Nanobody mutations at the N-terminal strand of an archaeal kinase

A phenylalanine near the N-terminus marks this site on an archaeal serine/threonine protein kinase, sitting in a strand with a glutamate and a lysine nearby. The binder was a nanobody, and both chains are numbered sequentially, without antibody-style numbering. All structures and outcomes here came from prediction, and none from experiment.

Target: MEFFSKGKHGKVYIDGNMAVKETLPRRVKNETFWIKELNRHGIGPKLVEVNKNNFKYEFIKGEFILQYLIKNREWKIIEDVLRQCRQMDKLKMNKLEMHNPYKHIIVTEKKKPILIDFERAYRTENPKNVTQFSQYLASKNFAQTLNMKISRKELISLTKKYKENKTDKNFNEIAKFFRKSFG

Starting nanobody: QVQLQESGGGLVQAGGSLRLSCAASGNTSSIGNMGWYRQAPGKEREFVAGILRDGSTGYADSVKGRFTISRDNAKNTVYLQMNSLKPEDTAVYYCAVRLKDWYFPYNHYAYWGQGTQVTVSS

Structure prediction before any mutation:
């Protein structure tokens, strides 16, 4: 076991291939509720055990998404995360960090982007996961680093449509926009 | 490269105290998390205490309230204050460090010390 990190609301330890998060019982219940729901859709690290004051989940080894994409310029990684964000919107939940998720998306050696850390996830009738991740993809640090050509006017129009009516059609238009921008 | 030098081990009576030190040298600007581990004869190495770059601490249940980890980032040194020592605390104590890694954030500890013997007599 190793003391690995501390967030605002808990401590994370590594124990072999497992991560162990210690936090308040109320926070265990909330985070594991969302991890369980997300795991049914292949999202997040596999939840293994839940206790009163801690829970155990698969420890995700890999690279942060931007660092991975600098070395391996692969559209499928971005597409996968966009589809995970769409699924989180369908579940009417928000992962608050999606506007700046650099440290919350780990690309594994199997080329699978895993979203981590759902401590600030919450239920909402107005989920913003797709639109917040879209803002990250268009950010100076991400877009310029990957040489993505972003029409801000077009992106704003597409995200407004999606905010007003969260359909598969409107999502697919956002995905097509970023595919074109990625090249 | 980082090199670790431990000191402060020895023989002490039960109920006594020891303070371990671990000084890091070499490319120390990259040092992130630091920690202490121990290995008793015939047992696997186990976590004792860890300290993050921001000073946050974590402890094994067996040492909570008795041991205190601290660090001096200017000296690249980590300390373990061990109070109320028990015979069960007898082990070789190892210092370990994790480098800051902007590219591979979830690597295990990169460097280990040689260990220092702590013996607690009843």
């Amino acid at each position: 076991m190793e003391f690995f990190s501390k967030g605002k609301h808990g401590k994370v330890y590594i124990d072999g291939n497992m991560a162990v998060k210690e936090t308040l019982p109320r926070r265990v219940k909330n985070e594991t509720f969302w991890i369980k729901e997300l795991n049914r859709h292949g999202i997040g690290p596999k939840l293994v055990e839940v206790n009163k004051n801690n829970f155990k989940y698969e420890f995700i080894k890999g690279e942060f998404i931007l660092q991975y994409l600098i070395k391996n310029r692969e559209w499928k990684i971005i597409e996968d995360v966009l589809r995970q964000c769409r699924q989180m919107d369908k579940l009417k939940m928000n992962k608050l960090e999606m506007h700046n998720p650099y440290k919350h998306i780990i690309v594994t050696e199997k080329k699978k982007p895993i979203l981590i850390d759902f401590e600030r996830a919450y239920r909402t009738e107005n989920p913003k996961n797709v639109t917040q991740f879209s803002q990250y993809l268009a950010s100076k640090n991400f877009a310029q680093t990957l040489n993505m050509k972003i029409s801000r006017k077009e992106l704003i129009s597409l995200t407004k449509k999606y905010k007003e009516n969260k359909t598969d059609k409107n999502f697919n238009e956002i995905a097509k926009f970023f595919r074109k921008s990625f090249g | 490269q980082v090199q670790l030098q431990e000191s402060g081990g020895g023989l002490v009576q039960a109920g006594g105290s020891l303070r371990l030190s671990c000084a890091a040298s070499g490319n120390t600007s990259s040092i992130g998390n630091m920690g202490w581990y121990r290995q008793a004869p015939g047992k696997e190495r186990e976590f004792v205490a860890g300290i993050l770059r921001d000073g946050s601490t974590g402890y094994a249940d067996s040492v909570k309230g008795r041991f205190t980890i601290s660090r001096d980032n200017a000296k690249n040194t980590v300390y373990l204050q061990m109070n109320s020592l028990k015979p069960e605390d007898t082990a070789v104590y190892y210092c370990a460090v994790r480098l800051k890694d902007w590219y591979f954030p979830y690597n295990h500890y990169a460097y280990w010390g040689q260990g220092t013997q702590v013996t607690v007599s009843s």

Initially, the binder's framework F47 and CDR2 residues L52 and S56 gathered around target F3. Binder N33 hydrogen-bonded to the backbone of target F4, the backbone of binder T57 bonded to target K11, and binder R98 formed a salt bridge with target E2. Each design was built on and compared with the incumbent, the best design so far. Mutations always refer to the binder.

1. L52I and S56W, both in CDR2, had a strongly negative predicted effect. Both original residues had rested on target F3 and K6, with L52 also reaching S5, but the mutant could not be placed reliably. Earlier branching at 52 or the bulky indole at 56 may have crowded the strand.

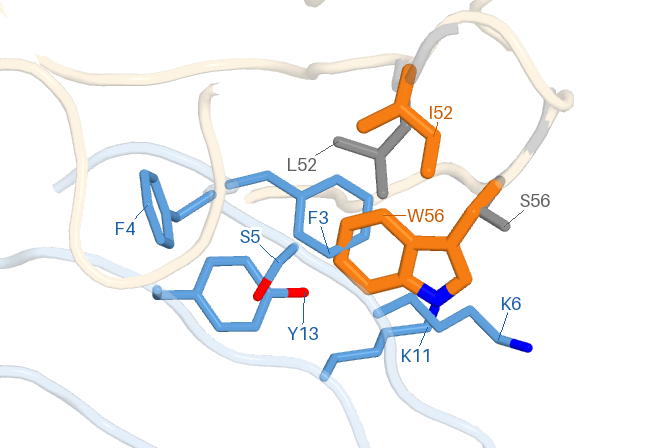
L52I and S56W overlaid on the earlier pose near target F3, S5 and K6, with old side chains gray, new ones orange and target residues blue. The close-ups each come from a single predicted structure, whose polar contacts are dashed; the text follows the consensus of the predictions, so the two can differ.

2. For L52F with Y103F in CDR3, the predicted effect was very negative. Y103 had only grazed target E63 and Q67, whereas L52 had been well packed. No dependable pose emerged, and I suspect the larger ring at 52 more than the missing hydroxyl.

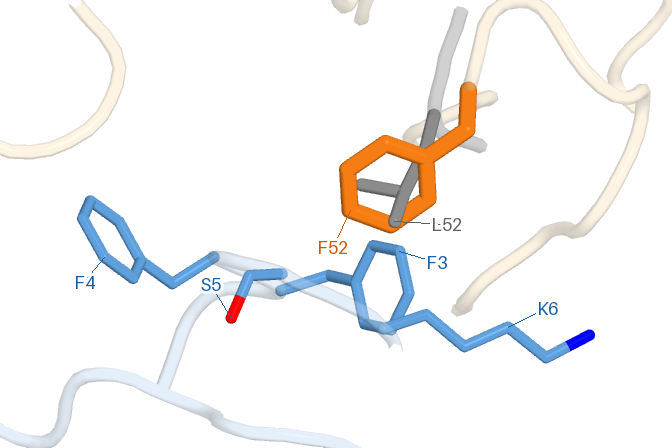
L52F beside target F3, F4, S5 and K6.

3. Pairing L52F with H108V in CDR3 gave a sharply negative predicted effect. The binding mode became uncertain. Since H108 had made no consistent target contact, suspicion again fell on replacing the leucine, although the histidine could have supported its own loop.

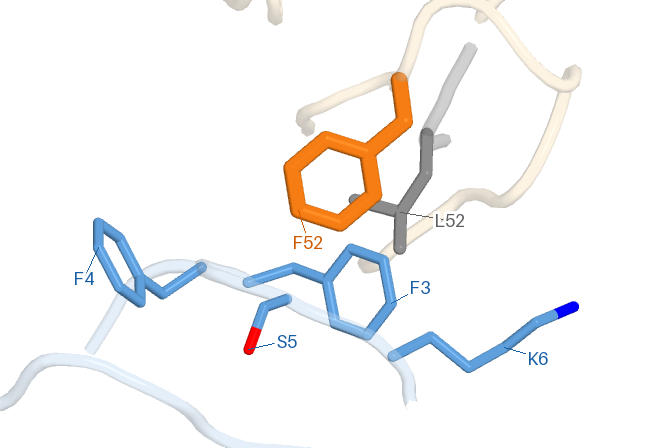
L52F and the target stretch from F3 to K6.

4. F104R and P105I changed neighboring CDR3 residues, and the predicted effect was strongly positive. F104 had merely brushed target G62 and E63, and P105 target F4 and G62. Now R104 lay against E63, a plausible partner for a positive side chain. I105 nestled among target F4, F59, F64 and I106 and made a backbone-to-backbone hydrogen bond with G62. Isoleucine offers both hydrophobic surface and the backbone NH that proline lacks, though the credit belongs to the pair. Binder F47 lost contact with target E2, but this became the incumbent.

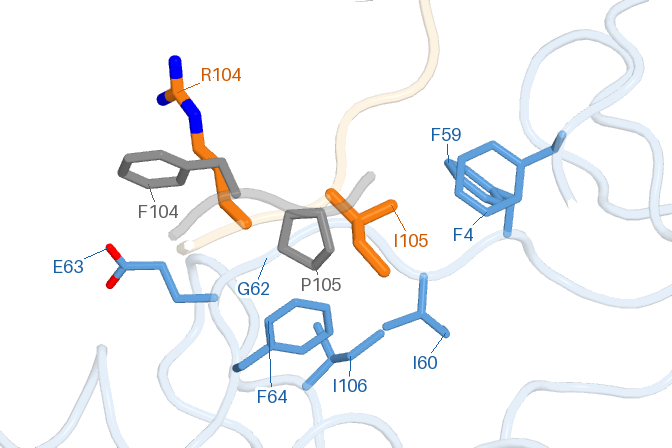
F104R and P105I among target F4, F59, G62, E63, F64 and I106.

5. The predicted effect of L52F plus Y59F, both in CDR2, was heavily negative. Binder Y59 had only skimmed target Y13, and the model found no convincing pose. The stronger CDR3 apparently could not compensate for disturbing CDR2.

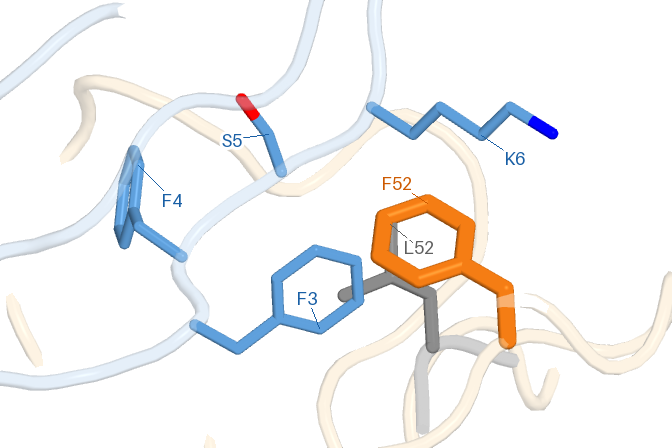
L52F near target F3, S5 and K6.

6. S56Y with W102Y in CDR3 produced a large negative predicted effect. Tyrosine at 56 kept the contact with target K6 but lost F3. The backbone of binder W102 had hydrogen-bonded to the target's own Y102, while its replacement just grazed target F64. Either loss could have mattered.

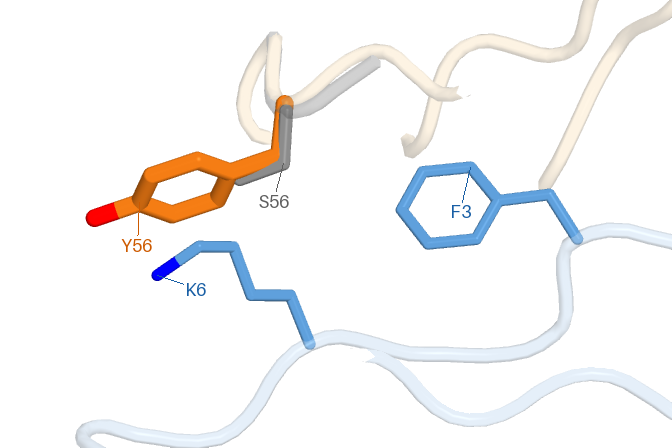
S56Y with target F3 and K6.

7. R98F in CDR3 came alone, and its predicted effect was negative. Arginine had formed the salt bridge with target E2 and leaned on F4; phenylalanine only packed against E2. Binder N33 gained a hydrogen bond to the backbone of target F3, while binder S56 slipped off that residue. A neutral ring was probably a poor exchange for a complementary charge.

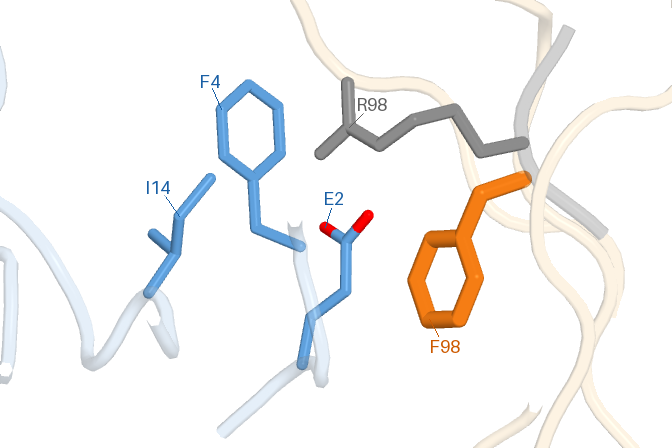
R98F near target E2, F4 and I14.

8. With Y103T, the predicted effect was positive. Both residues made a backbone-to-backbone hydrogen bond with target F64 and packed against Q67, so the contacts did not explain the gain. Threonine joined R104 and I105 in the incumbent.

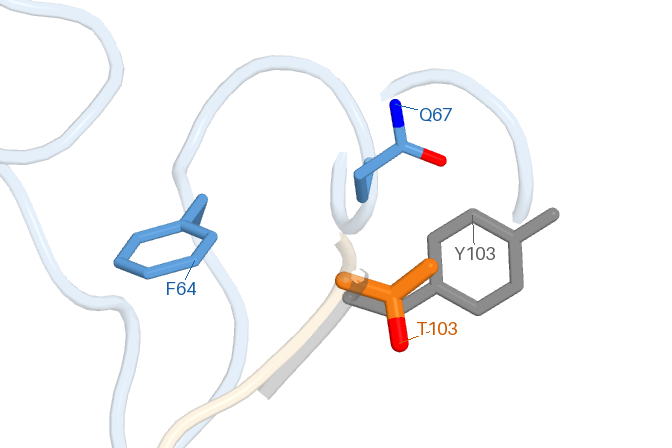
Y103T beside target F64 and Q67.

9. L52W and R98L together had a severely negative predicted effect. The pair put a large indole where leucine had met target F3, S5 and K6, and removed the charge facing target E2. No reliable pose remained, and either mutation might have been responsible.

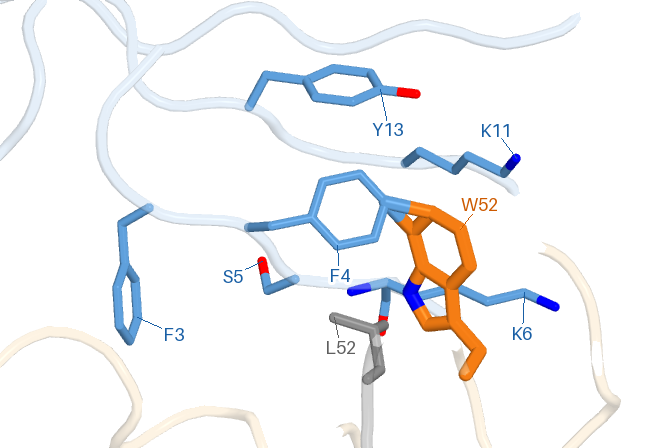
L52W with target F3, S5, K6, K11 and Y13.

10. Combining L52F with Y106N in CDR3 made the predicted effect strongly negative. Y106 had lightly touched target I14, F59 and K61. The complex could not be modelled confidently, as with every earlier L52F design, so little could be learned about asparagine at 106.

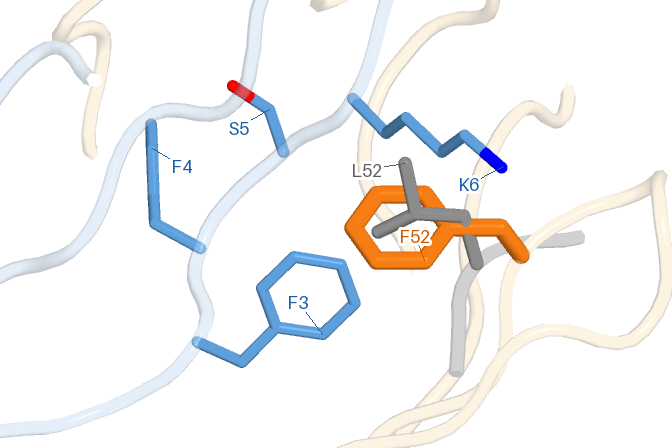
L52F next to target F3 through K6.

11. For L52G with N107Q in CDR3, the predicted effect was markedly negative. Without a side chain, position 52 hardly reached target F3. N107 had hydrogen-bonded to target N17 and the G16 backbone and packed on F59 and K61, yet the longer glutamine held no steady contact. Other contacts shifted too: binder K64 gained a salt bridge with target E22, but binder D61 came near that same negative charge.

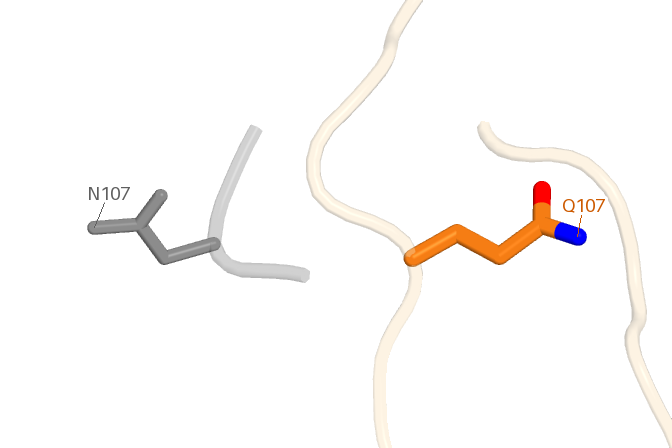
N107Q, with the old binder overlaid on the new pose and no target residue close enough to draw.

12. I51V in CDR2 and T103I gave a very negative predicted effect. Position 51 only brushed target F3 before and after. I103 lost the backbone bond to target F64 and the contact with Q67, settling on E63 instead. Binder R104 moved onto target F59, G62 and F64, while I105 lost F59 and F64. The loop seemed to have slid, putting arginine on a patch better suited to isoleucine.

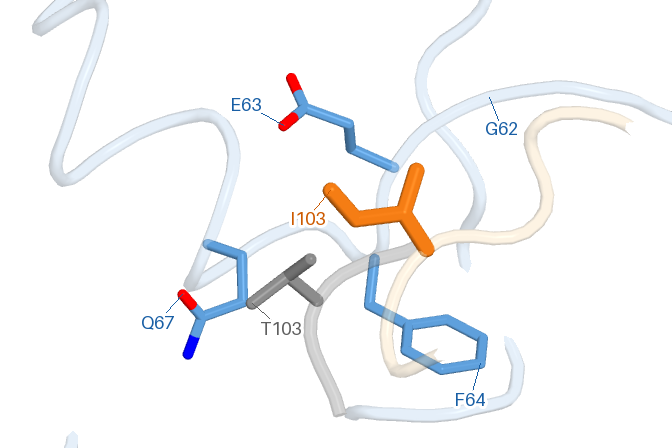
T103I near target G62, E63, F64 and Q67.

13. On its own, G50V in CDR2 had a strongly negative predicted effect. Glycine had lain just within reach of target F3, and valine left no trustworthy pose. That faint contact may have reflected space the target's ring needed.

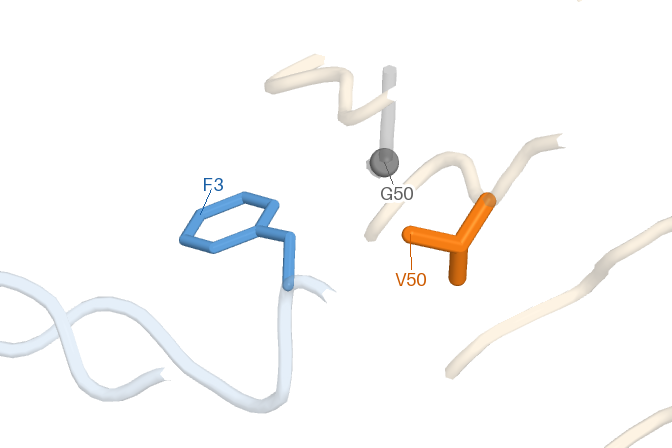
G50V beside target F3.

14. The predicted effect of S56G was negative. Serine's packing against target F3 and K6 dwindled to a light touch, and binder N107 lost its bond to the target G16 backbone. Even this small side chain appeared to provide useful support.

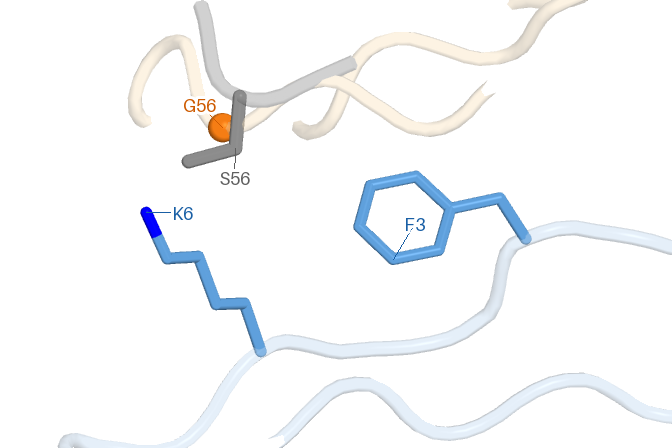
S56G with target F3 and K6.

15. G50P brought a steeply negative predicted effect. Proline next to target F3, like valine, left the pose unresolved. Both add bulk and restrict the backbone, so glycine may have been needed for its size, its flexibility or both.

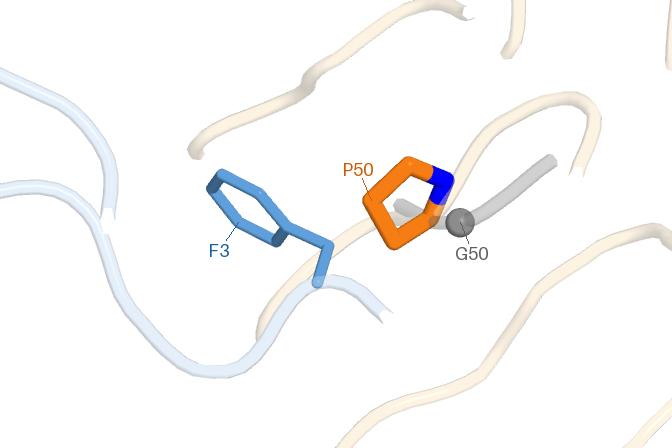
G50P beside target F3.

16. When G58S in CDR2 accompanied D101S in CDR3, the predicted effect was strongly negative. G58 had skirted target F3, K11 and Y13, and D101 had grazed target F64. No credible pose was found. Crowding at 58 was plausible, but so was a change in CDR3 shape.

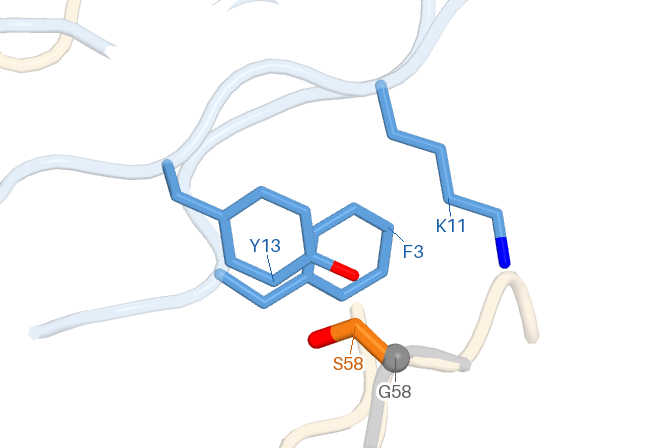
G58S overlaid on the earlier pose near target F3, K11 and Y13.

17. L52D with I105S had a deeply negative predicted effect. Leucine had covered target F3, and isoleucine target F59, F64 and I106. Polar replacements probably suited neither hydrophobic surface, and the binder had no well-defined placement.

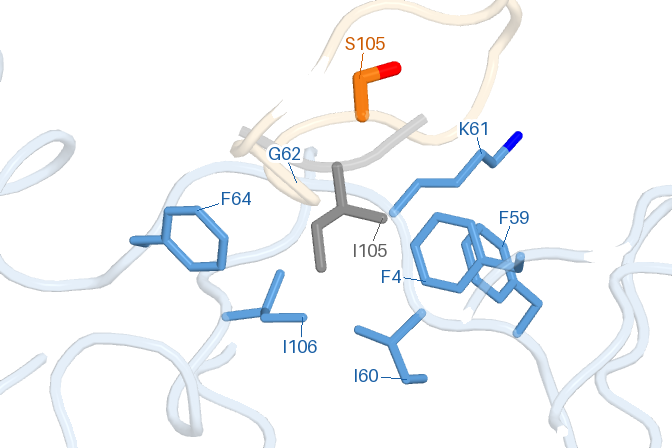
I105S overlaid on the earlier pose near target F4, F59, F64 and I106.

18. For Y109R in CDR3, the predicted effect was positive. Tyrosine had packed against target E2, whereas arginine made no steady target contact. Binder R98 now packed on E2, binder Y106 hydrogen-bonded to it, and I105 gained target K61. Some contacts disappeared, including R98 with target F4 and I105 with target F59. The benefit was probably indirect, perhaps from freeing room around E2. The mutation was kept.

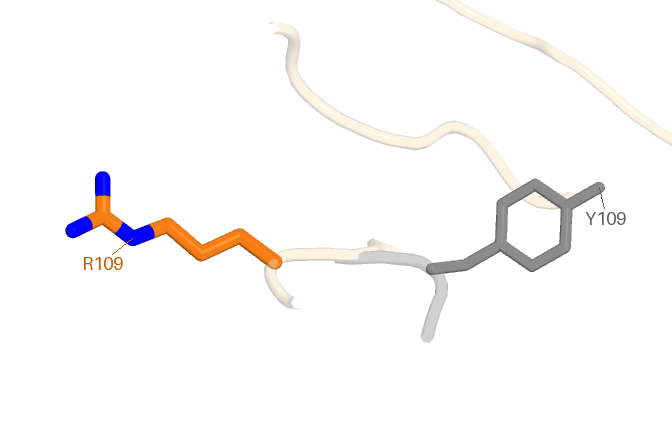
Y109R, with the old binder overlaid on the new pose and no target residue near enough to show.

The best design overall carried Y103T, F104R, P105I and Y109R. It was predicted to be far better than the start, with a confidently modelled interface.

Final nanobody: QVQLQESGGGLVQAGGSLRLSCAASGNTSSIGNMGWYRQAPGKEREFVAGILRDGSTGYADSVKGRFTISRDNAKNTVYLQMNSLKPEDTAVYYCAVRLKDWTRIYNHRAYWGQGTQVTVSS

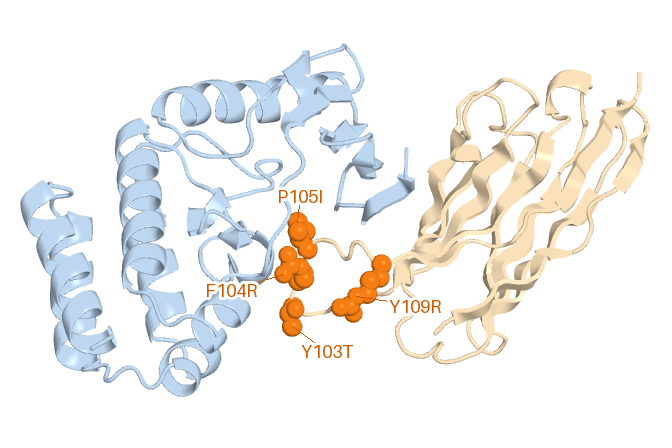
The whole final complex, with the target pale blue, the binder pale orange and side chains differing from the start as orange spheres.

The predictions favored a close fit around target F3: binder F47, leucine at 52, serine at 56 and glycine at 50, flanked by hydrogen bonds from N33 and T57. Every design that replaced L52 fared much worse, although each carried a second mutation. Target E2 favored a positive partner at binder position 98.

In CDR3, the predictions favored hydrophobic I105 against target F4, F64 and I106, R104 beside target E63, and backbone hydrogen bonds from binder 102, 103 and 105 to target Y102, F64 and G62. Threonine at 103 and arginine at 109 each beat tyrosine, for less obvious reasons. The things to avoid were extra bulk or lost packing near target F3, a neutral residue at binder 98, and changes that pulled CDR3 off its backbone contacts.